Scientist: Which surface does our nanobody cover on MSMEG_3845, the UPF0235 protein from Mycolicibacterium smegmatis? Here are the sequences, numbered sequentially rather than by an antibody scheme.

Target: MSETVVVRVKPGSRKGPLVETADDGTLTIYVQERAVDGKANAAVTKLLAAHLGVPPSRVELASGATARLKRFRIS

Starting nanobody: QVQLQESGGGLVQAGGSLRLSCAASGRTDSIKRMAWFRQTPGKEREFVAAISLSNGVALYADSVKGRLTISRGNAKNTVSLQMNVLKPDDTAVYYCAAGINNDFQSYDYWGQGTQVTVSS

Predicted structure:
């Protein structure tokens, strides 16, 4: 049974690569890759996996490809 | 329903350690993850750490990463929070929470809290 994590993604950001876990539990992931390049989701997946301490293969974008909030499934 | 009982709070000097425990009772078979939150007077409750009961994946707030460790306990539906290198800023009431849906960031049940006080 897999659980999901909601992430706010900030593509094209000089702050990236960065994962912030706020005091309200909100995850924000900054990546330098731009959304239009199609590479931002892969970069976010890698950063999220590293943040959680799991291999990237256990982290999958489940929904929200075009939304400011994206849902990832963790297996 | 689900009841959560925290234990292990207390007074400790800065640099010291404490281990908190939380046990769930009642209708616990639907619990998917458990978490710790904390609150100081005059501030909103803040997230500390969460762990999936099924696969052990954990998430930590930035402010505690590297010093606090959430673990599943030996007993079913029990979690612990190992708190190392404690700072006065860690002083708070620590609440256990339990979630029954798949959302790692949503919690349905809450304990009464246990006080942790860190003195210099």
């Amino acid at each position: 049974m897999s659980e999901t994590v909601v992430v706010r993604v900030k593509p094209g950001s000089r702050k990236g690569p960065l994962v912030e876990t706020a005091d309200d539990g909100t995850l924000t992931i900054y990546v330098q890759e731009r959304a239009v390049d199609g590479k931002a989701n892969a970069a976010v997946t890698k950063l999220l996996a590293a943040h959680l301490g799991v291999p990237p293969s256990r982290v999958e974008l489940a929904s929200g490809a075009t939304a400011r909030l994206k849902r990832f499934r963790i297996s | 329903q689900v009841q959560l009982q925290e234990s292990g709070g207390g007074l400790v000097q800065a640099g010291g350690s404490l281990r908190l425990s939380c046990a769930a009772s009642g209708r616990t078979d639907s619990i998917k993850r458990m978490a710790w939150f904390r609150q100081t007077p005059g501030k909103e409750r803040e997230f500390v750490a969460a762990i999936s009961l099924s696969n052990g994946v954990a998430l930590y707030a930035d402010s505690v990463k590297g010093r606090l460790t959430i673990s599943r306990g030996n007993a079913k539906n029990t979690v612990s929070l190992q708190m190392n290198v404690l700072k006065p800023d860690d002083t708070a009431v620590y609440y256990c929470a339990a979630g029954i849906n798949n959302d790692f960031q949503s919690y349905d049940y809450w304990g009464q809290g246990t006080q942790v006080t860190v003195s210099s």

Colleague: It covers the target's N-terminal strand, a neighbouring strand and loop, and a patch where a helix meets the C-terminus. The structures are computed, and every verdict on binding comes from a prediction of the interface, not a measurement.

Scientist: Each round mutates the best design so far. What does Q105M do in CDR3?

Colleague: It is expected to reduce affinity sharply. Q105 lies against target V6 and hydrogen-bonds to the backbone of V6 and G25. Methionine lacks the amide for those bonds, which may be why no reliable binding mode emerges.

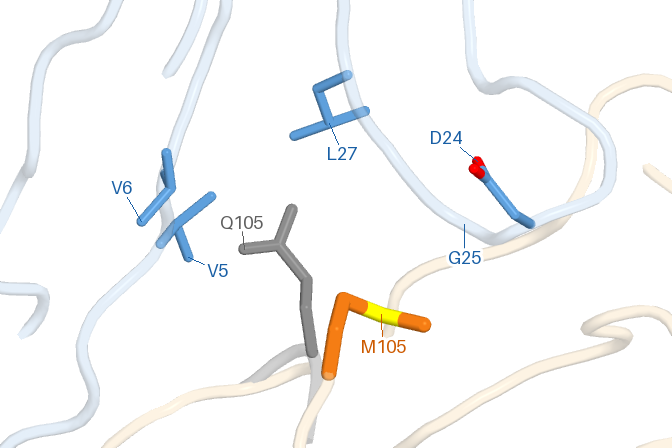
Q105M near target V6 and G25, with the old side chain gray, the new one orange and target residues blue. Only one of the repeated predictions is pictured each time, with dashes for its possible hydrogen bonds; only those that persist from model to model count as bonds in the text.

Scientist: And N102Y, in the same loop?

Colleague: Predicted affinity falls. Both residues hydrogen-bond to target T4 through their backbone, and binder D62 even adds a bond to target T21, so the contacts leave the loss unexplained.

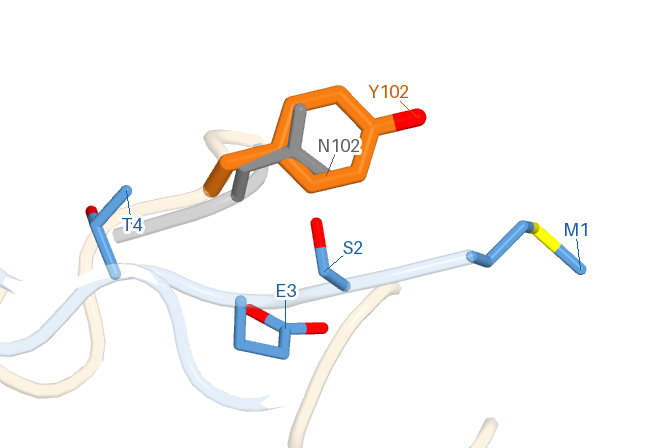
N102Y beside target M1, S2, E3 and T4.

Scientist: What about L59K in CDR2?

Colleague: That brings a large predicted loss. L59 rests on target T21 and L27, while the lysine variant cannot be placed with confidence. Burying a charge against that largely nonpolar patch is probably costly.

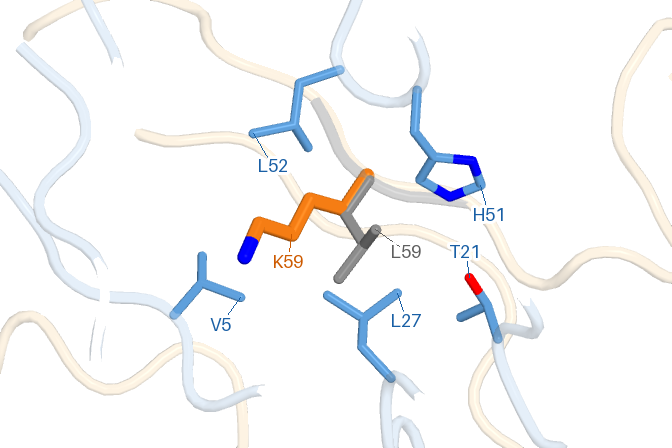
L59K overlaid on the earlier design's pose, near target T21, L27 and L52.

Scientist: How does N55I/D103Y fare?

Colleague: The pair is expected to enhance affinity and becomes the best design so far. In CDR2, N55 only grazes the target, whereas isoleucine packs against its M1, E3, I74 and S75. In CDR3, a marginal aspartate gives way to a tyrosine lying on target T4 and V6. Both bury more surface, though this round cannot divide the credit.

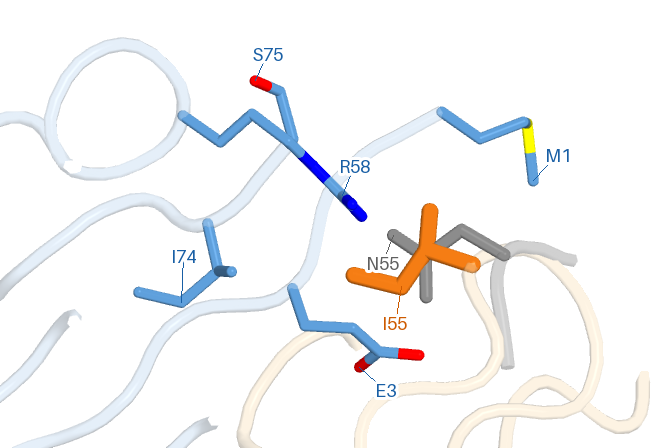
N55I among target M1, E3, R58, I74 and S75.

Scientist: On that background, what does F104I do in CDR3?

Colleague: It scores below the best design so far. Isoleucine keeps the backbone hydrogen bond to target T4 and the packing on V5, but loses the contact with E3. The broad phenyl ring seems to cover this strand better.

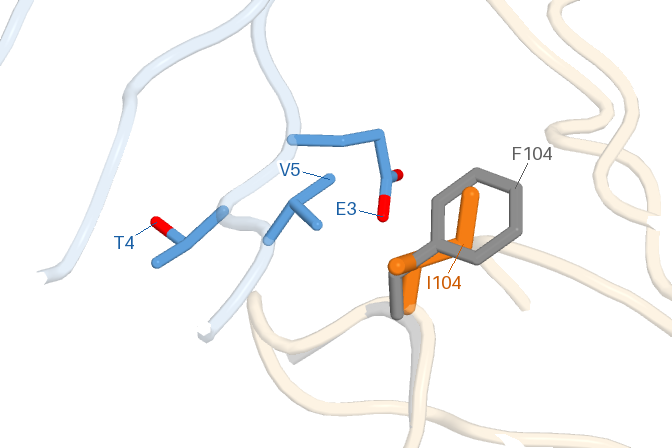
F104I alongside target E3, T4 and V5.

Scientist: What happens with I55N, keeping Y103?

Colleague: Predicted affinity falls steeply. Asparagine gives up the packing across both ends of the target chain and merely brushes its R58, I74 and S75. This isolates I55 as a real contributor to the modelled gain, probably through hydrophobic burial.

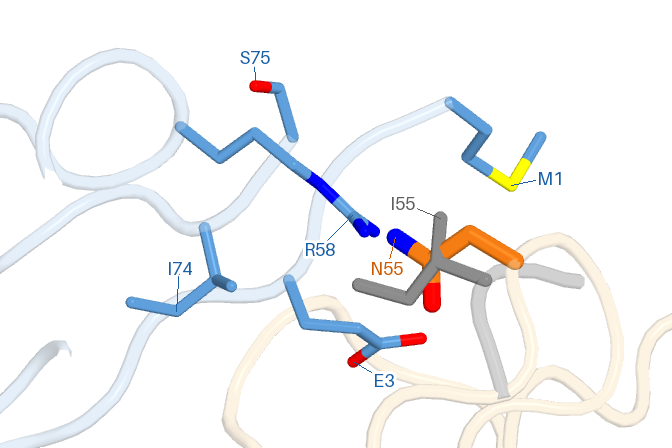
I55N near target M1, E3, I74 and S75.

Scientist: And R33K in CDR1?

Colleague: It is predicted to be strongly deleterious. R33 forms a salt bridge with target E3, which lysine hardly reaches. The charge is unchanged, so arginine's length and forked guanidinium group probably matter.

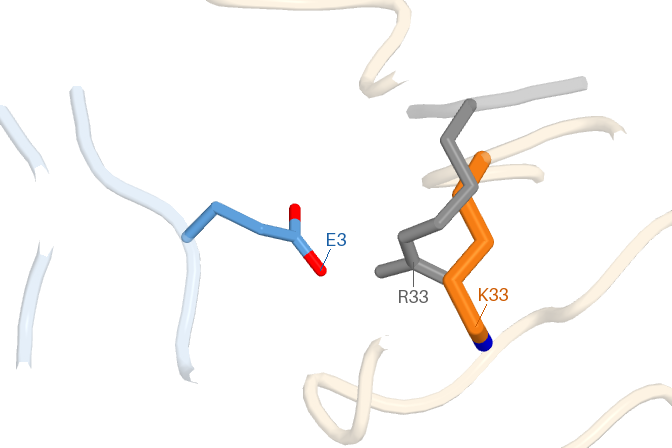
R33K facing target E3.

Scientist: What does F104K give?

Colleague: A large predicted loss. Phenylalanine covers target E3 and V5, while lysine yields no dependable complex. A flexible, charged chain is presumably a poor partner for V5, even with acidic E3 nearby.

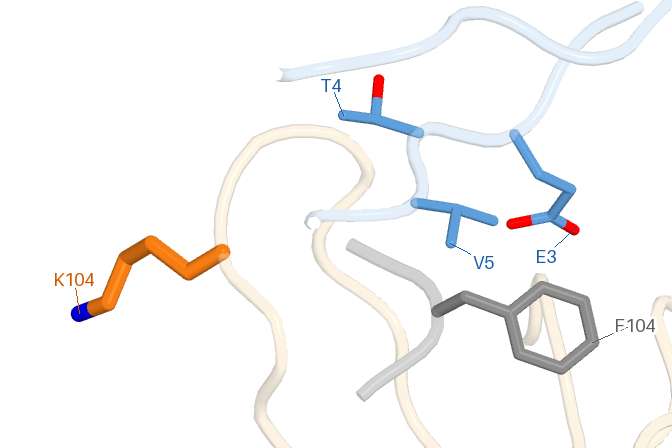
F104K superimposed on the earlier design's pose, beside target E3, T4 and V5.

Scientist: How about Q105G?

Colleague: It scores far below the best design so far. Glycine loses the hydrogen bond to the backbone of target V6 and only skims D24 and T26, while binder I55 and D62 also shed contacts. Together with the methionine result, this suggests that the glutamine amide anchors CDR3.

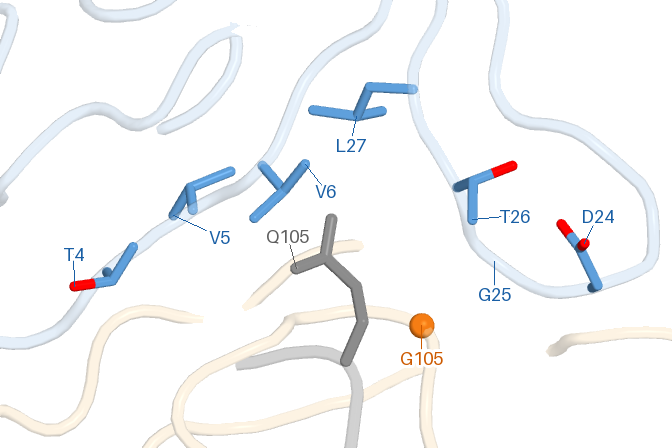
Q105G near target V6, D24 and T26.

Scientist: What comes of V57I in CDR2?

Colleague: Predicted affinity rises, so the mutation is carried forward. Both side chains lean on target L52, and the extra carbon may fill that hydrophobic spot more snugly. Binder S63 also gains a hydrogen bond to target D23, so the benefit may be partly indirect.

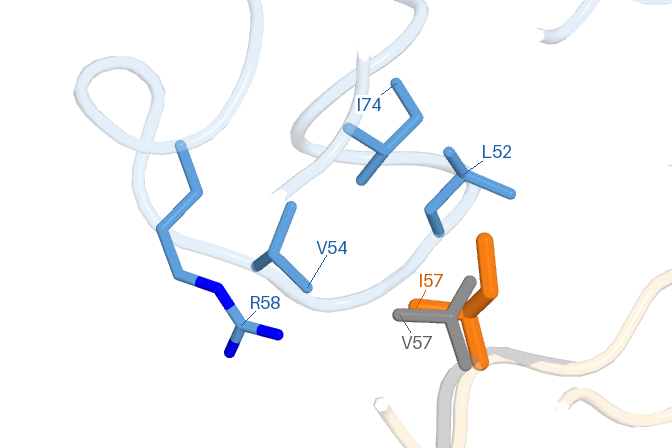
V57I near target L52, V54 and I74.

Scientist: And Y103S?

Colleague: That is expected to reduce affinity. Tyrosine lies across target T4 and V6, but the small serine scarcely meets T4. Binder I57 and L59 also shift their packing. The ring appears to make a contribution of its own.

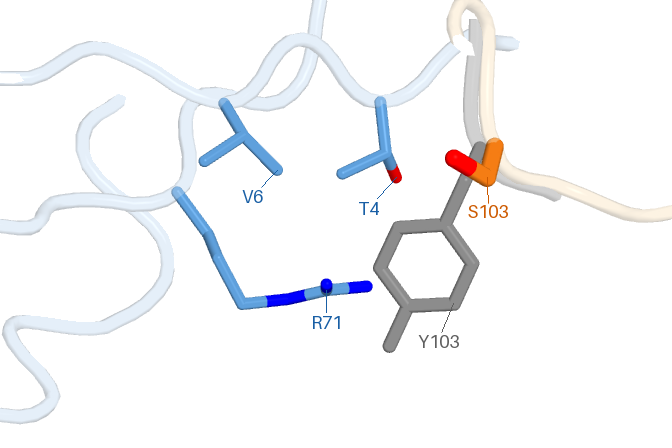
Y103S beside target T4, V6 and R71.

Scientist: What does F104Y do?

Colleague: Predicted affinity drops sharply. Tyrosine still touches target V5 but loses the E3 packing and the backbone bond to T4. Binder L59 and D62 lose contacts with target T21 too. The added hydroxyl may not fit, pushing the binder out of position.

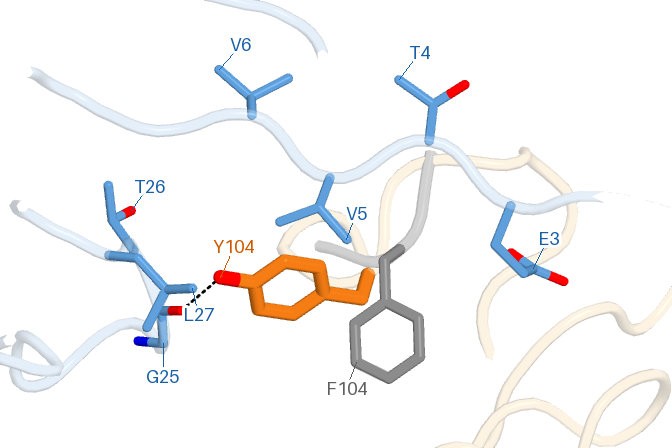
F104Y near target E3, T4, V5 and L27.

Scientist: How does I55K/I57G turn out?

Colleague: The pair is predicted to be highly deleterious. I55 packs between the target's termini and I57 on its L52, whereas the variant has no credible docked structure. It puts a charge at one hydrophobic contact and deletes the side chain at the other, and either could be responsible.

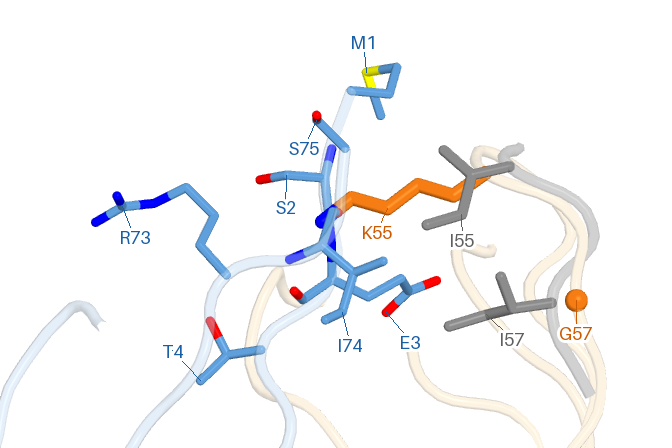
I55K/I57G laid over the earlier design's pose, near target M1, E3, I74 and S75.

Scientist: What about A58T in CDR2?

Colleague: It gives a predicted gain and becomes the best design so far. Threonine, like alanine, makes only glancing contact with target L52, so local packing does not explain it. Binder Y103 gains a hydrogen bond to target R71, which could reflect a small shift in how the nanobody sits.

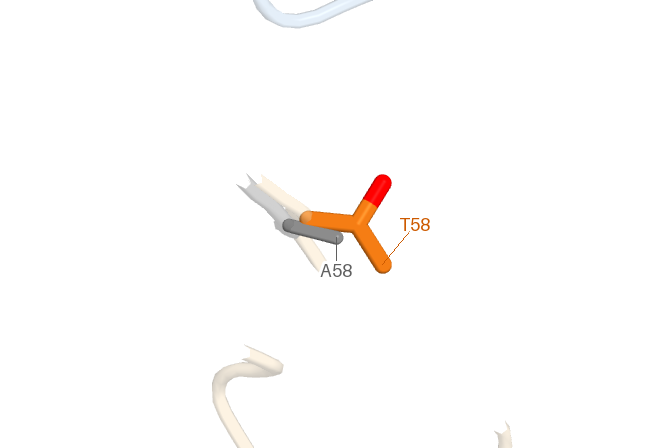
A58T, with no target residue close enough to be drawn.

Scientist: And R33D/I55L?

Colleague: That scores far below the best design so far. Aspartate replaces the salt bridge with a negative charge next to target E3. Leucine packs on target S2, E3 and S75 but loses M1, I74 and a backbone hydrogen bond to target R58. Binder S54 also loses its bond to E3. Repulsion is a likely cause, but the two mutations' effects cannot be separated.

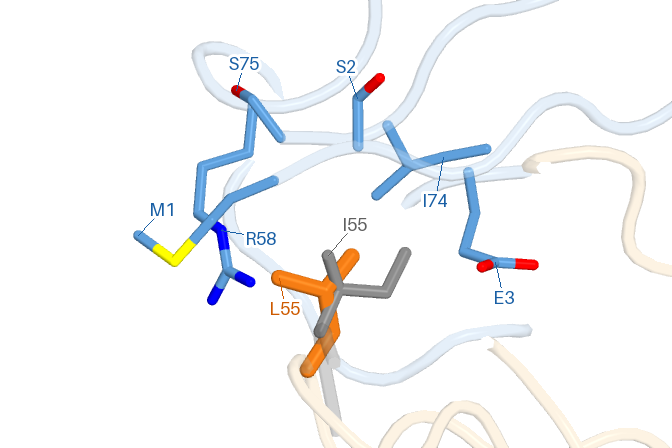
I55L near target S2, E3, I74 and S75.

Scientist: What is the outcome of Y103R/F104R?

Colleague: A large predicted loss. R103 gives up the packing on target T4 and, despite a backbone hydrogen bond to target R71, puts a like charge beside it. R104 loses both the V5 packing and the backbone bond to T4. Either could hurt, and both rings have already resisted replacement singly.

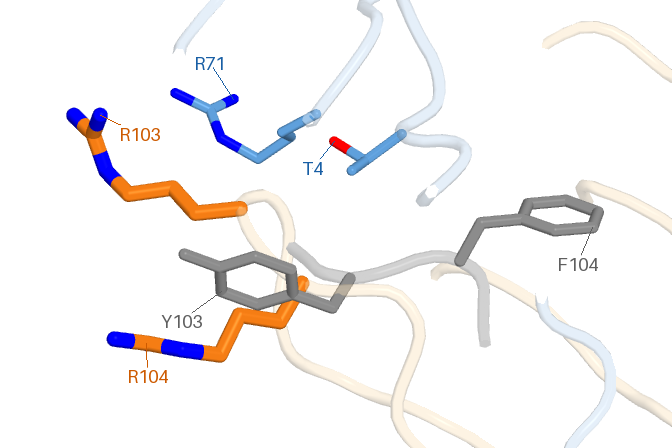
Y103R/F104R near target T4 and R71, with the old binder laid onto the new pose.

Scientist: Which design is best overall?

Colleague: The one carrying N55I/V57I/A58T/D103Y. Its predicted affinity is far above the starting nanobody's, and its interface is modelled with confidence.

Final nanobody: QVQLQESGGGLVQAGGSLRLSCAASGRTDSIKRMAWFRQTPGKEREFVAAISLSIGITLYADSVKGRLTISRGNAKNTVSLQMNVLKPDDTAVYYCAAGINNYFQSYDYWGQGTQVTVSS

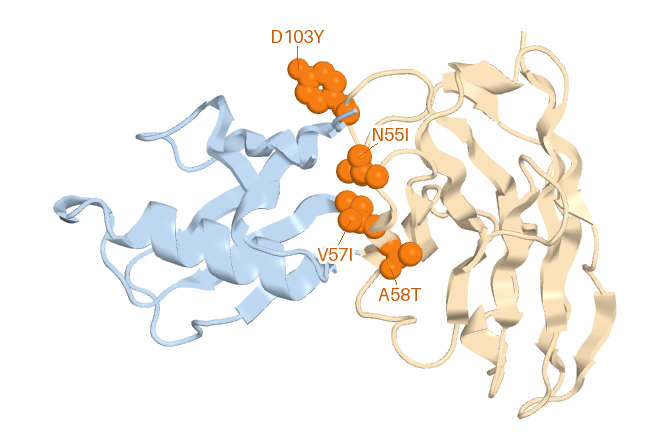
The whole final complex, with the target pale blue, the binder pale orange and side chains that differ from the start as orange spheres.

Scientist: So what does this target want from a binder?

Colleague: The predictions favor close packing and precise polar contacts along its N-terminal strand. That means binder R33 pairing with target E3, F104 covering target V5 with its backbone bonded to T4, and Q105 bonding to the target's V6 backbone. Binder Y103 adds a ring on target T4 and a hydrogen bond to R71, and asparagine is preferred over tyrosine at 102.

In CDR2 they favor branched hydrophobic side chains: I55 between the target's termini, I57 on its L52, and L59 on its T21 and L27. Threonine at binder position 58 is favored for less clear reasons. Framework F47 and D62 also hold the target's stretch from E20 to G25, though no round tests them.

The predictions argue against putting charges on the hydrophobic contacts, shrinking the anchoring side chains, or placing like charges beside target E3 or R71. Even conservative swaps such as R33K and F104Y carry large predicted losses, so exact shape appears to matter as much as chemical class.